A binder for this site on an archaeal FAD synthase faces a mixed chemical problem: acidic and basic side chains lie among nonpolar ones, across helices, strands and loops. Burying a charge costs it water, so each contact has to repay that loss. The structures and outcomes here are expectations from computation, not measurements, and real binding may differ.

Target: MQTVMVAGTFDVLHKGHEFFLKEAKKHGTRLVVIVARDESVERFKGRKPLYSEQARVDALRKLGIADEAMLGHKGDIFEVIGEVKPDIICLGYDQRVGEEELAKELKRRNIPARVVRLPSHEPHIYKSSKLRPSSVP

Starting nanobody: QVQLVESGGGLVQAGGSLRLSCAASGFTVSDRAMYWYRQAPGKEREWVAAISSRVKRTEYADSVKGRFTISRDNAKNTVYLQMNSLKPEDTAVYYCYVTVGKKYWGQGTQVTVSA

Structure prediction before any mutation:
């Protein structure tokens, strides 16, 4: 069994999120989605998400693309990585985390996961960090 | 074929307890996250509890924290929901749910809590 992990806010689910999850799923047999806590989102993005962390997690569970969705930890992504023990961590096209920097830190922590950055589908429209009610093609 | 069969529902007075079971077939319960949802009359189906795959992580809706416990028995391929200190607002049909390539729901078990 090959476990793939992704992380993100997933505030208002849209086709870009579905594409991202489906692309991530191709890298393994089990996809785990880590949903950023409300507090973490506010700290990183400067504003609260539109939906609560529980609502965002539940929406992902009901979407049914991922095999598991769970809340992240309040500050250390490596704690949740150690808990999930993924074989592959997939990054979205526009996620700020450097692929090589993350891979180096995983090695330093003795975590045997590969890092893969996924392509984006229409990146100007489906960035999760920019979702507010808006026109979408 | 993936199947989920819930049992253990019934009528109970407020303050009472019930244990629900979700017998699974067609997959191994320890390999997948398993969820309990419930649907009260006239309401949307709402999440109640989750148990992670492969780790001992459980999560609960705020309305049931401290009263309900999700667990699994890998030998019986079964997930449980222990419900204590039941309240009339817990009255609902309870469903177990899993994703194994597709979404799978059980047929549900009725829980009725009388005042």
């Amino acid at each position: 069994m090959q476990t793939v992990m992704v992380a993100g806010t997933f505030d208002v689910l849209h086709k870009g999120h579905e594409f991202f999850l489906k692309e991530a799923k191709k890298h393994g047999t089990r996809l785990v989605v880590i949903v950023a806590r409300d507090e973490s989102v506010e700290r990183f993005k400067g504003r609260k998400p539109l939906y609560s962390e529980q609502a965002r997690v539940d929406a992902l569970r009901k979407l049914g693309i991922a095999d598991e969705a769970m809340l992240g930890h309040k500050g250390d992504i490596f704690e949740v990585i150690g808990e999930v023990k993924p074989d592959i961590i997939c990054l979205g096209y526009d996620q700020r985390v450097g692929e090589e920097e993350l891979a180096k830190e995983l090695k330093r922590r003795n975590i045997p996961a590969r890092v893969v950055r996924l392509p984006s589908h229409e990146p100007h429209i489906y960035k999760s960090s920019k979702l507010r009610p808006s026109s979408v093609p | 074929q993936v199947q989920l069969v819930e049992s253990g529902g019934g009528l109970v007075q407020a303050g009472g307890s019930l244990r629900l079971s979700c017998a699974a077939s067609g997959f191994t319960v320890s390999d997948r996250a398993m969820y309990w949802y419930r649907q009260a009359p006239g309401k949307e189906r709402e999440w109640v509890a989750a148990i992670s795959s492969r780790v001992k992580r459980t999560e609960y809706a705020d309305s049931v924290k401290g009263r309900f416990t999700i667990s699994r028995d890998n030998a019986k391929n079964t997930v449980y929901l222990q419900m204590n200190s039941l309240k009339p607002e817990d009255t609902a049909v309870y469903y177990c749910y899993v994703t194994v390539g597709k979404k799978y729901w059980g047929q549900g078990t009725q829980v009725t809590v009388s005042a």

Numbering is sequential along each chain, not by an antibody scheme. Every mutation is in the nanobody and is judged against the template, the best design so far.

Problem: Is the A33L, A50L, S52F variant predicted to bind more strongly?

Solution: No, it appears far weaker, with no reliable pose. In the template, Ala33 and Ser52 contact target Glu68, the serine by a hydrogen bond, while Ala50 grazes target Arg61. Three larger side chains may crowd this surface.

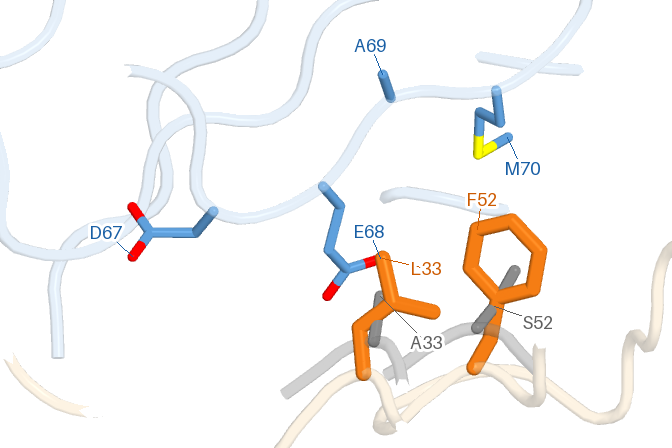
A33L and S52F near target Glu68, with old side chains gray, new ones orange and target residues blue. These views use one predicted model apiece and draw its polar contacts as dashes; some don't hold up in repeat predictions, and the text doesn't count them.

Problem: Before I order E59F, is it expected to hurt binding?

Solution: Yes, badly. The mutation removes a CDR2 salt bridge to target Arg61, and no convincing complex forms. This template seems to depend on that pairing.

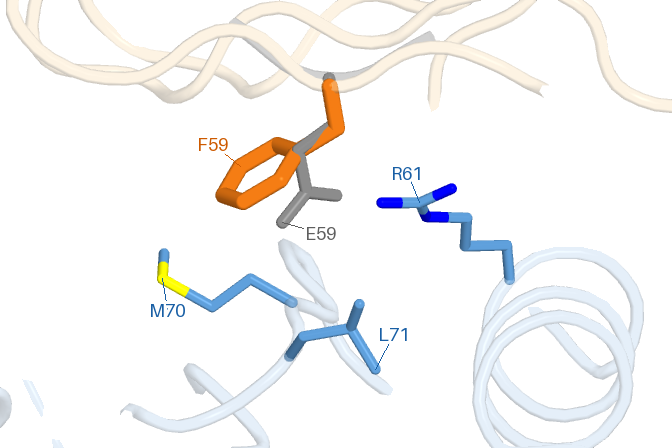
E59F beside target Arg61, Met70 and Leu71.

Problem: Is Y35N a predicted upgrade?

Solution: No, a downgrade. Tyr35 in CDR1 lies against target Arg61 and hydrogen-bonds to the target's Ala69 backbone. Asn35 only hydrogen-bonds to Arg61. Binder Trp47 gains contact with that arginine, but binder Val55 leaves target Glu83. A small amide probably cannot replace the ring's broad surface.

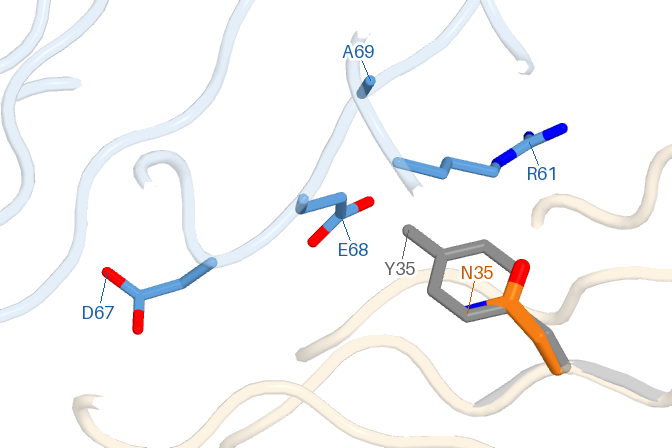
Y35N with target Arg61 and Ala69.

Problem: What happens to modelled binding in the A33G variant?

Solution: It likely stays put, so the template is unchanged. Gly33 trades alanine's packing on target Glu68 for a backbone hydrogen bond to it. Binder Arg32 gains packing on target Asp67, while binder Arg45 loses its bond to target Lys62. These changes seem to cancel.

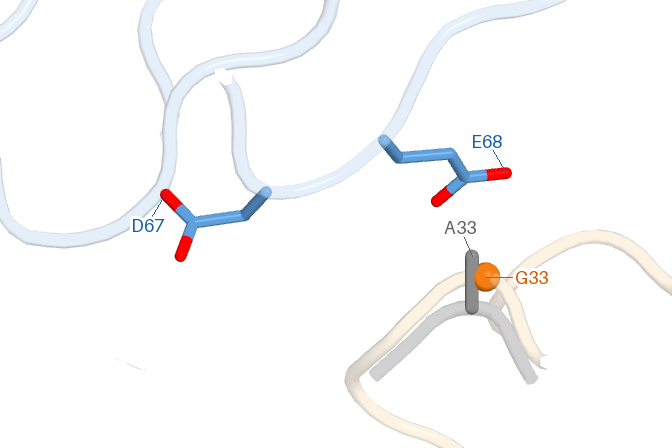
A33G beside target Asp67 and Glu68.

Problem: Does combining R32K, R54K and E59R make the modelled association less stable?

Solution: Yes, much less, leaving no dependable pose. Positions 32 and 54, near target Asp67 and Arg30 respectively, stay positive. Position 59 reverses charge opposite target Arg61, making repulsion a plausible but unisolated cause.

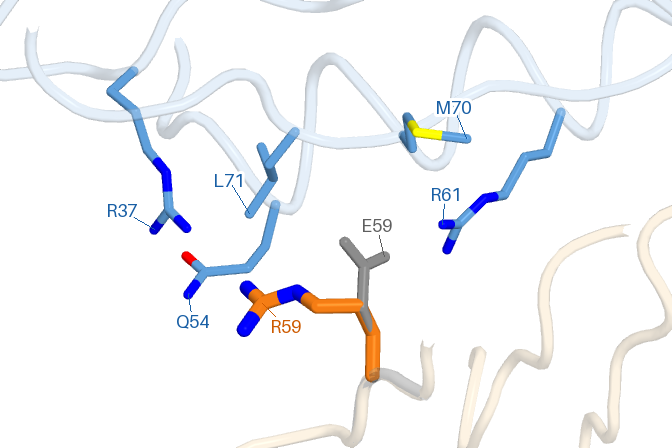
E59R, overlaid on the earlier design's pose, near target Arg61.

Problem: Is the R54N, E59P, T99P variant predicted to bind more strongly?

Solution: No, it appears far weaker and finds no credible placement. It alters contacts with target Met1, Gly64 and Asp67 and removes the bridge to target Arg61. Two prolines could also distort CDR2 and CDR3.

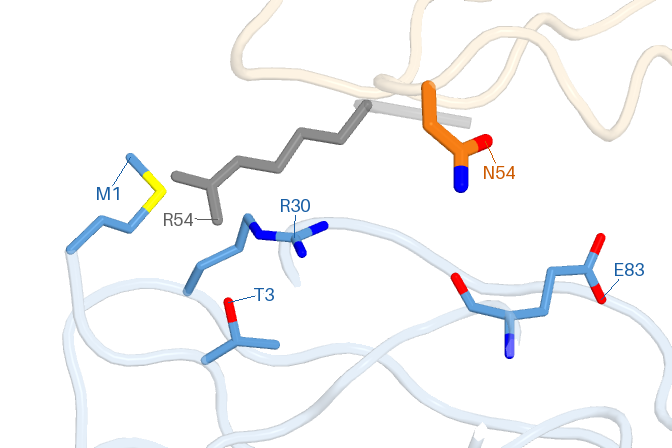
R54N, overlaid on the earlier design's pose, near target Met1 and Arg30.

Problem: Before I order R54S with R57Q, are they expected to hurt binding?

Solution: Yes, severely, and the pose becomes uncertain. Arg57 in CDR2 rests on target Met70, hydrogen-bonds to the target's Leu71 backbone and pairs with target Glu83. Glutamine cannot form that salt bridge, which may outweigh any relief from removing the positive charge near target Arg30.

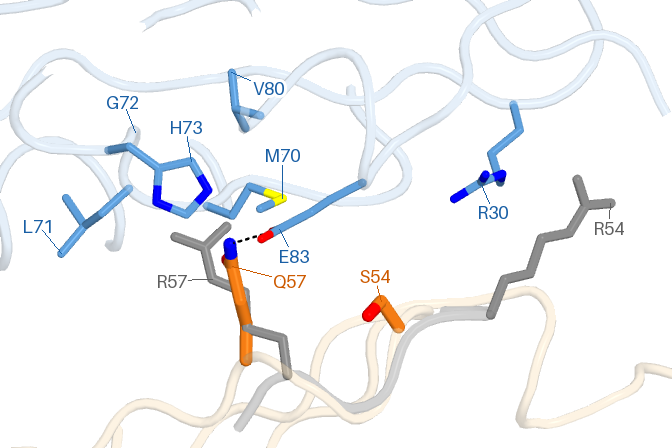
R57Q and R54S with target Arg30, Met70, Leu71 and Glu83.

Problem: Is R57W with Y97I a predicted upgrade?

Solution: No, a steep downgrade without a trustworthy pose. Tryptophan gives up the bridge to target Glu83. Isoleucine lacks the ring and hydroxyl of Tyr97 in CDR3, which packs against target Arg61 and hydrogen-bonds to its backbone. Either loss could matter.

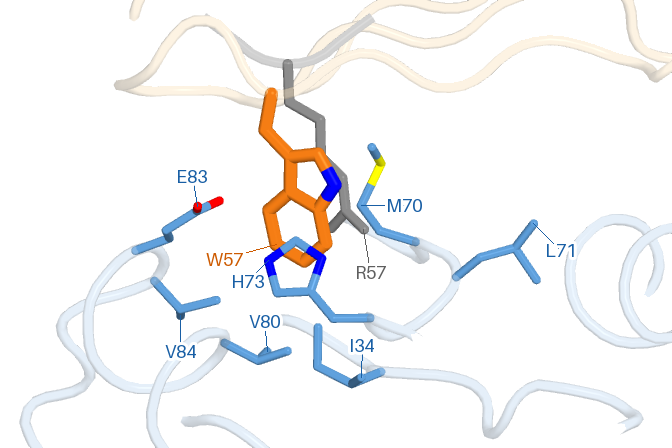
R57W among target Met70, Leu71 and Glu83.

Problem: What happens to modelled binding with A33G and R54F?

Solution: It likely goes up, and this variant becomes the template. Arg54 touched target Met1 but sat near the like charge of target Arg30. Phe54 instead nestles against target Val32, Met70, Val84, Arg30 and Glu68, while Gly33 again bonds to Glu68. Since A33G alone was neutral, the ring covering this partly nonpolar patch probably drives the gain.

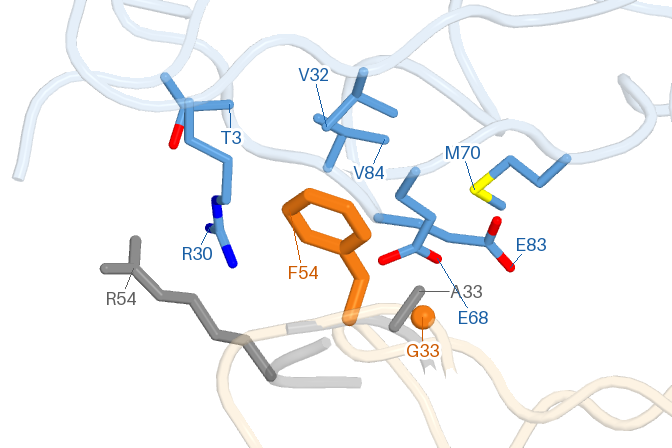
R54F and A33G with target Arg30, Val32, Glu68, Met70 and Val84.

Problem: Does combining G33A, F54S and V100H make the modelled association less stable?

Solution: Yes, far less, with no clear docking. Alanine was tolerated at 33 before, and Val100 only brushes target Asp67. Suspicion therefore falls on Ser54, too small to cover the patch, though it is not tested alone.

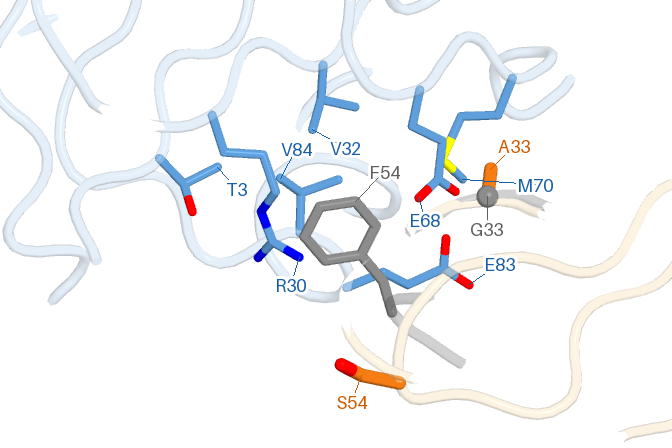
F54S and G33A, overlaid on the earlier design's pose, near target Val32, Glu68 and Val84.

Problem: Is the D31R, R32K, T99V variant predicted to bind more strongly?

Solution: Yes, it appears stronger, and all three mutations join the template. Arg31 merely skims target Met1 and Arg30, losing Asp31's backbone bond to the latter. Lys32 keeps the salt bridge to target Asp67 without Arg32's closeness to the positive Arg30. Val99, like threonine, packs against target Gly64 and Asp67. This variant cannot apportion the credit.

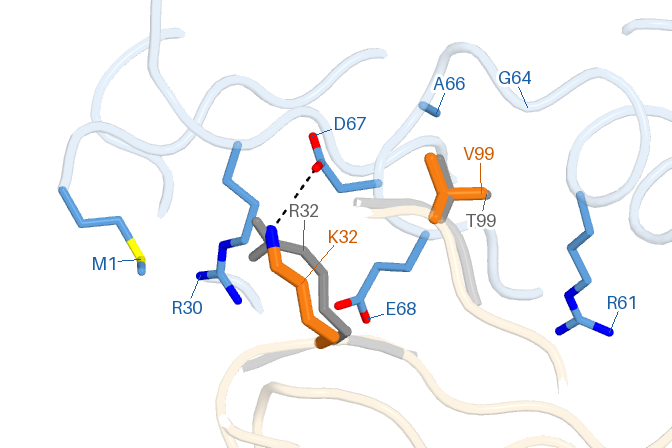
T99V and R32K with target Arg30, Gly64 and Asp67.

Problem: Before I order V99T, is it expected to hurt binding?

Solution: Yes, binding suffers. Thr99 still touches target Gly64 but loses target Asp67, although binder Ser52 gains a hydrogen bond to target Glu68. The two side chains have similar shapes, so this spot seems to prefer a methyl to a hydroxyl, which costs more to bury.

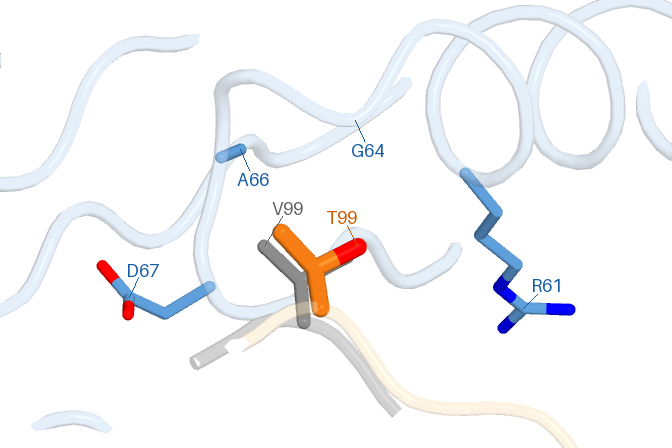
V99T beside target Gly64 and Asp67.

Problem: Is the S52D, Y97F, V99L variant a predicted upgrade?

Solution: No, a major downgrade, with no settled pose. Asp52 replaces a serine touching target Met70 and brings negative charge near target Glu68. Phe97 cannot hydrogen-bond to the target's Arg61 backbone, and Leu99 adds bulk by target Gly64. Any of these might contribute.

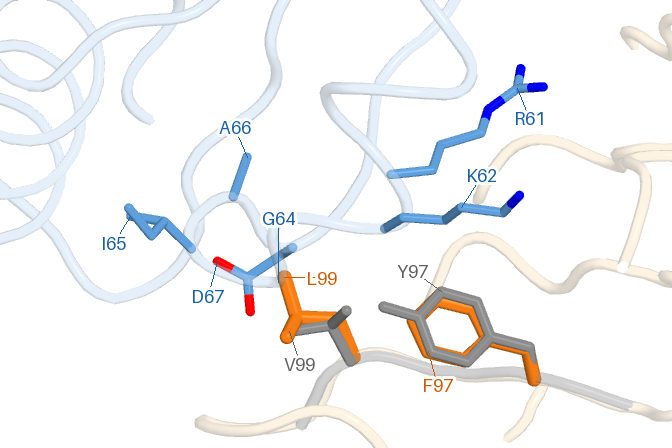
V99L and Y97F, overlaid on the earlier design's pose, near target Arg61, Gly64 and Asp67.

Problem: What happens to modelled binding with R31P, K32T and F54W?

Solution: It likely falls sharply, although the variant still docks. Pro31 rests on target Met1, and Trp54 keeps most of phenylalanine's contacts, losing target Glu68. Thr32 only grazes Glu68 and forfeits the salt bridge to target Asp67, perhaps the costliest change.

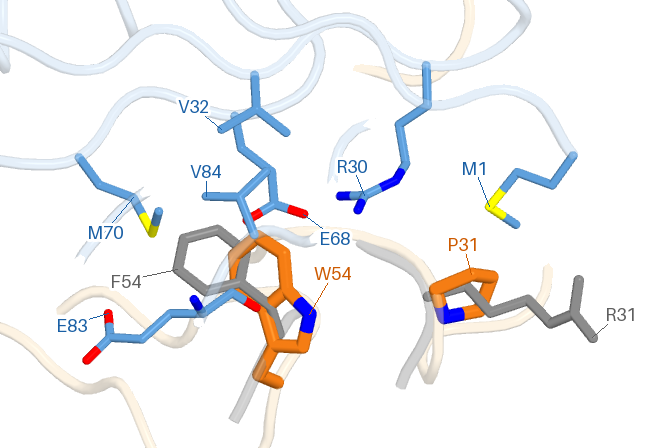
F54W and R31P with target Met1, Val32, Met70 and Val84.

Problem: Does R57L make the modelled association less stable?

Solution: Yes, it becomes less stable. Despite lying near target Arg37, Arg57 pairs with target Glu83 and hydrogen-bonds to the target backbone at Leu71 and Gly72. Leu57 hardly reaches target Met70 and Glu83, suggesting that length and charge matter here.

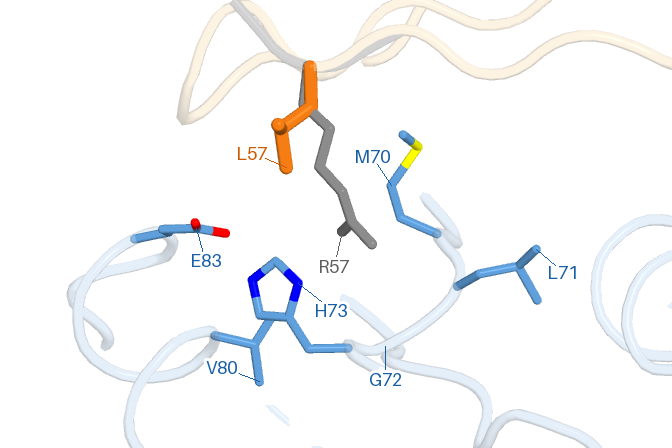
R57L with target Met70, Leu71, Gly72 and Glu83.

Problem: On the current template, is E59F predicted to bind more strongly?

Solution: Yes, it appears stronger and is carried forward. Phe59 gives up glutamate's bridge to target Arg61 and bond to the target's Leu71 backbone, but still packs on target Met70. Binder Phe54 shifts from Met70 toward target Thr3 and Asp67. Binder Ser52 bonds to target Glu68, while binder Tyr35 and Arg57 lose hydrogen bonds to the target backbone. These contacts do not fully explain the gain. The same mutation fared badly earlier, so the intervening changes may have made the bridge dispensable.

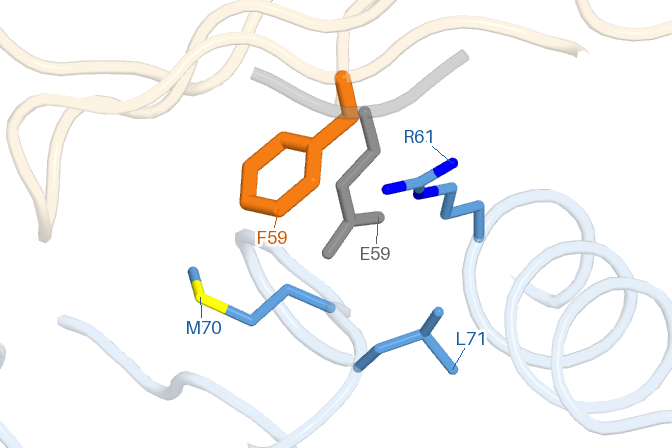
E59F with target Arg61, Met70 and Leu71.

Problem: Before I order F54S, R57M and V99T together, are they expected to hurt binding?

Solution: Yes, greatly, and no reliable complex emerges. The variant removes the ring against target Val32 and Val84, the bridge to target Glu83 and a methyl by target Gly64. The losses probably compound.

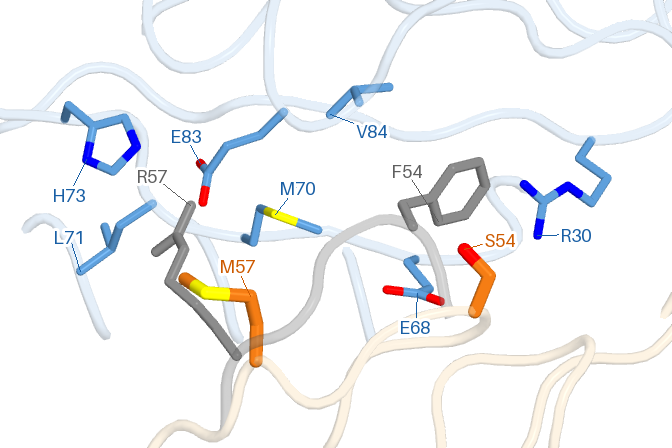
F54S and R57M, overlaid on the earlier design's pose, near target Met70, Glu83 and Val84.

Problem: Is Y97Q with K102L a predicted upgrade?

Solution: No, a large downgrade with an unresolved pose. Lys102 scarcely meets target Gly64, so the likelier cause is losing Tyr97's packing and hydrogen bond at target Arg61.

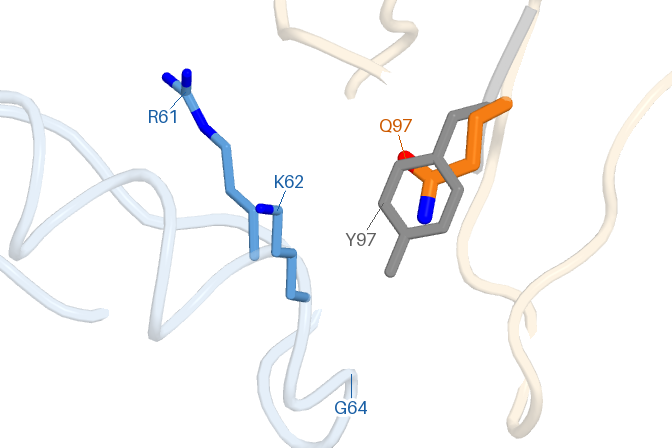
Y97Q beside target Arg61, Lys62 and Gly64.

The best design overall carries D31R, R32K, A33G, R54F, E59F and T99V. Its interface is modelled with confidence, and it is predicted to bind far better than the starting nanobody.

Final nanobody: QVQLVESGGGLVQAGGSLRLSCAASGFTVSRKGMYWYRQAPGKEREWVAAISSFVKRTFYADSVKGRFTISRDNAKNTVYLQMNSLKPEDTAVYYCYVVVGKKYWGQGTQVTVSA

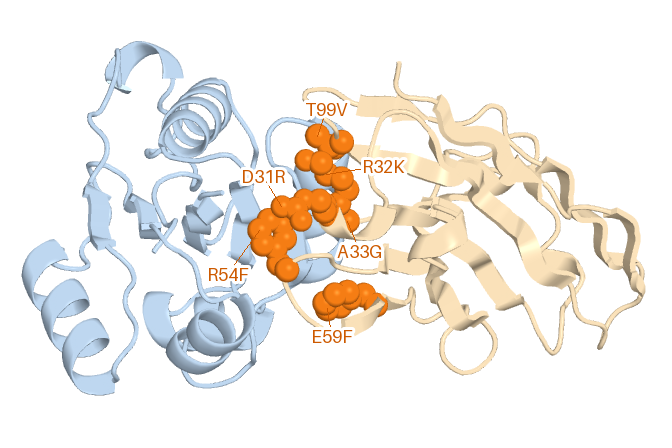
The final complex, with the target pale blue, the binder pale orange and side chains that differ from the start as orange spheres.

The predictions favor nonpolar packing framed by complementary charges. In the binder, that means phenylalanine at 54 against target Val32 and Val84, valine at 99 against target Gly64, and tyrosines at 35 and 97 against target Arg61. Lys32 and Arg57 supply positive partners for target Asp67 and Glu83, while Gly33, Ser52 and Ser53 hydrogen-bond to target Glu68. Binder Tyr37 and Lys103, never varied, meet the target helix at Asp58 and Lys62. Phenylalanine at 59, on target Met70, is favored only once the other mutations are present.

The predictions argue against shrinking Tyr35, making position 99 polar or removing the charge at 57. Less certainly, because these changes came in groups, they also disfavor replacing Tyr97, neutralizing position 32, putting a small polar residue at 54, and placing bulk or negative charge beside target Glu68 at position 52.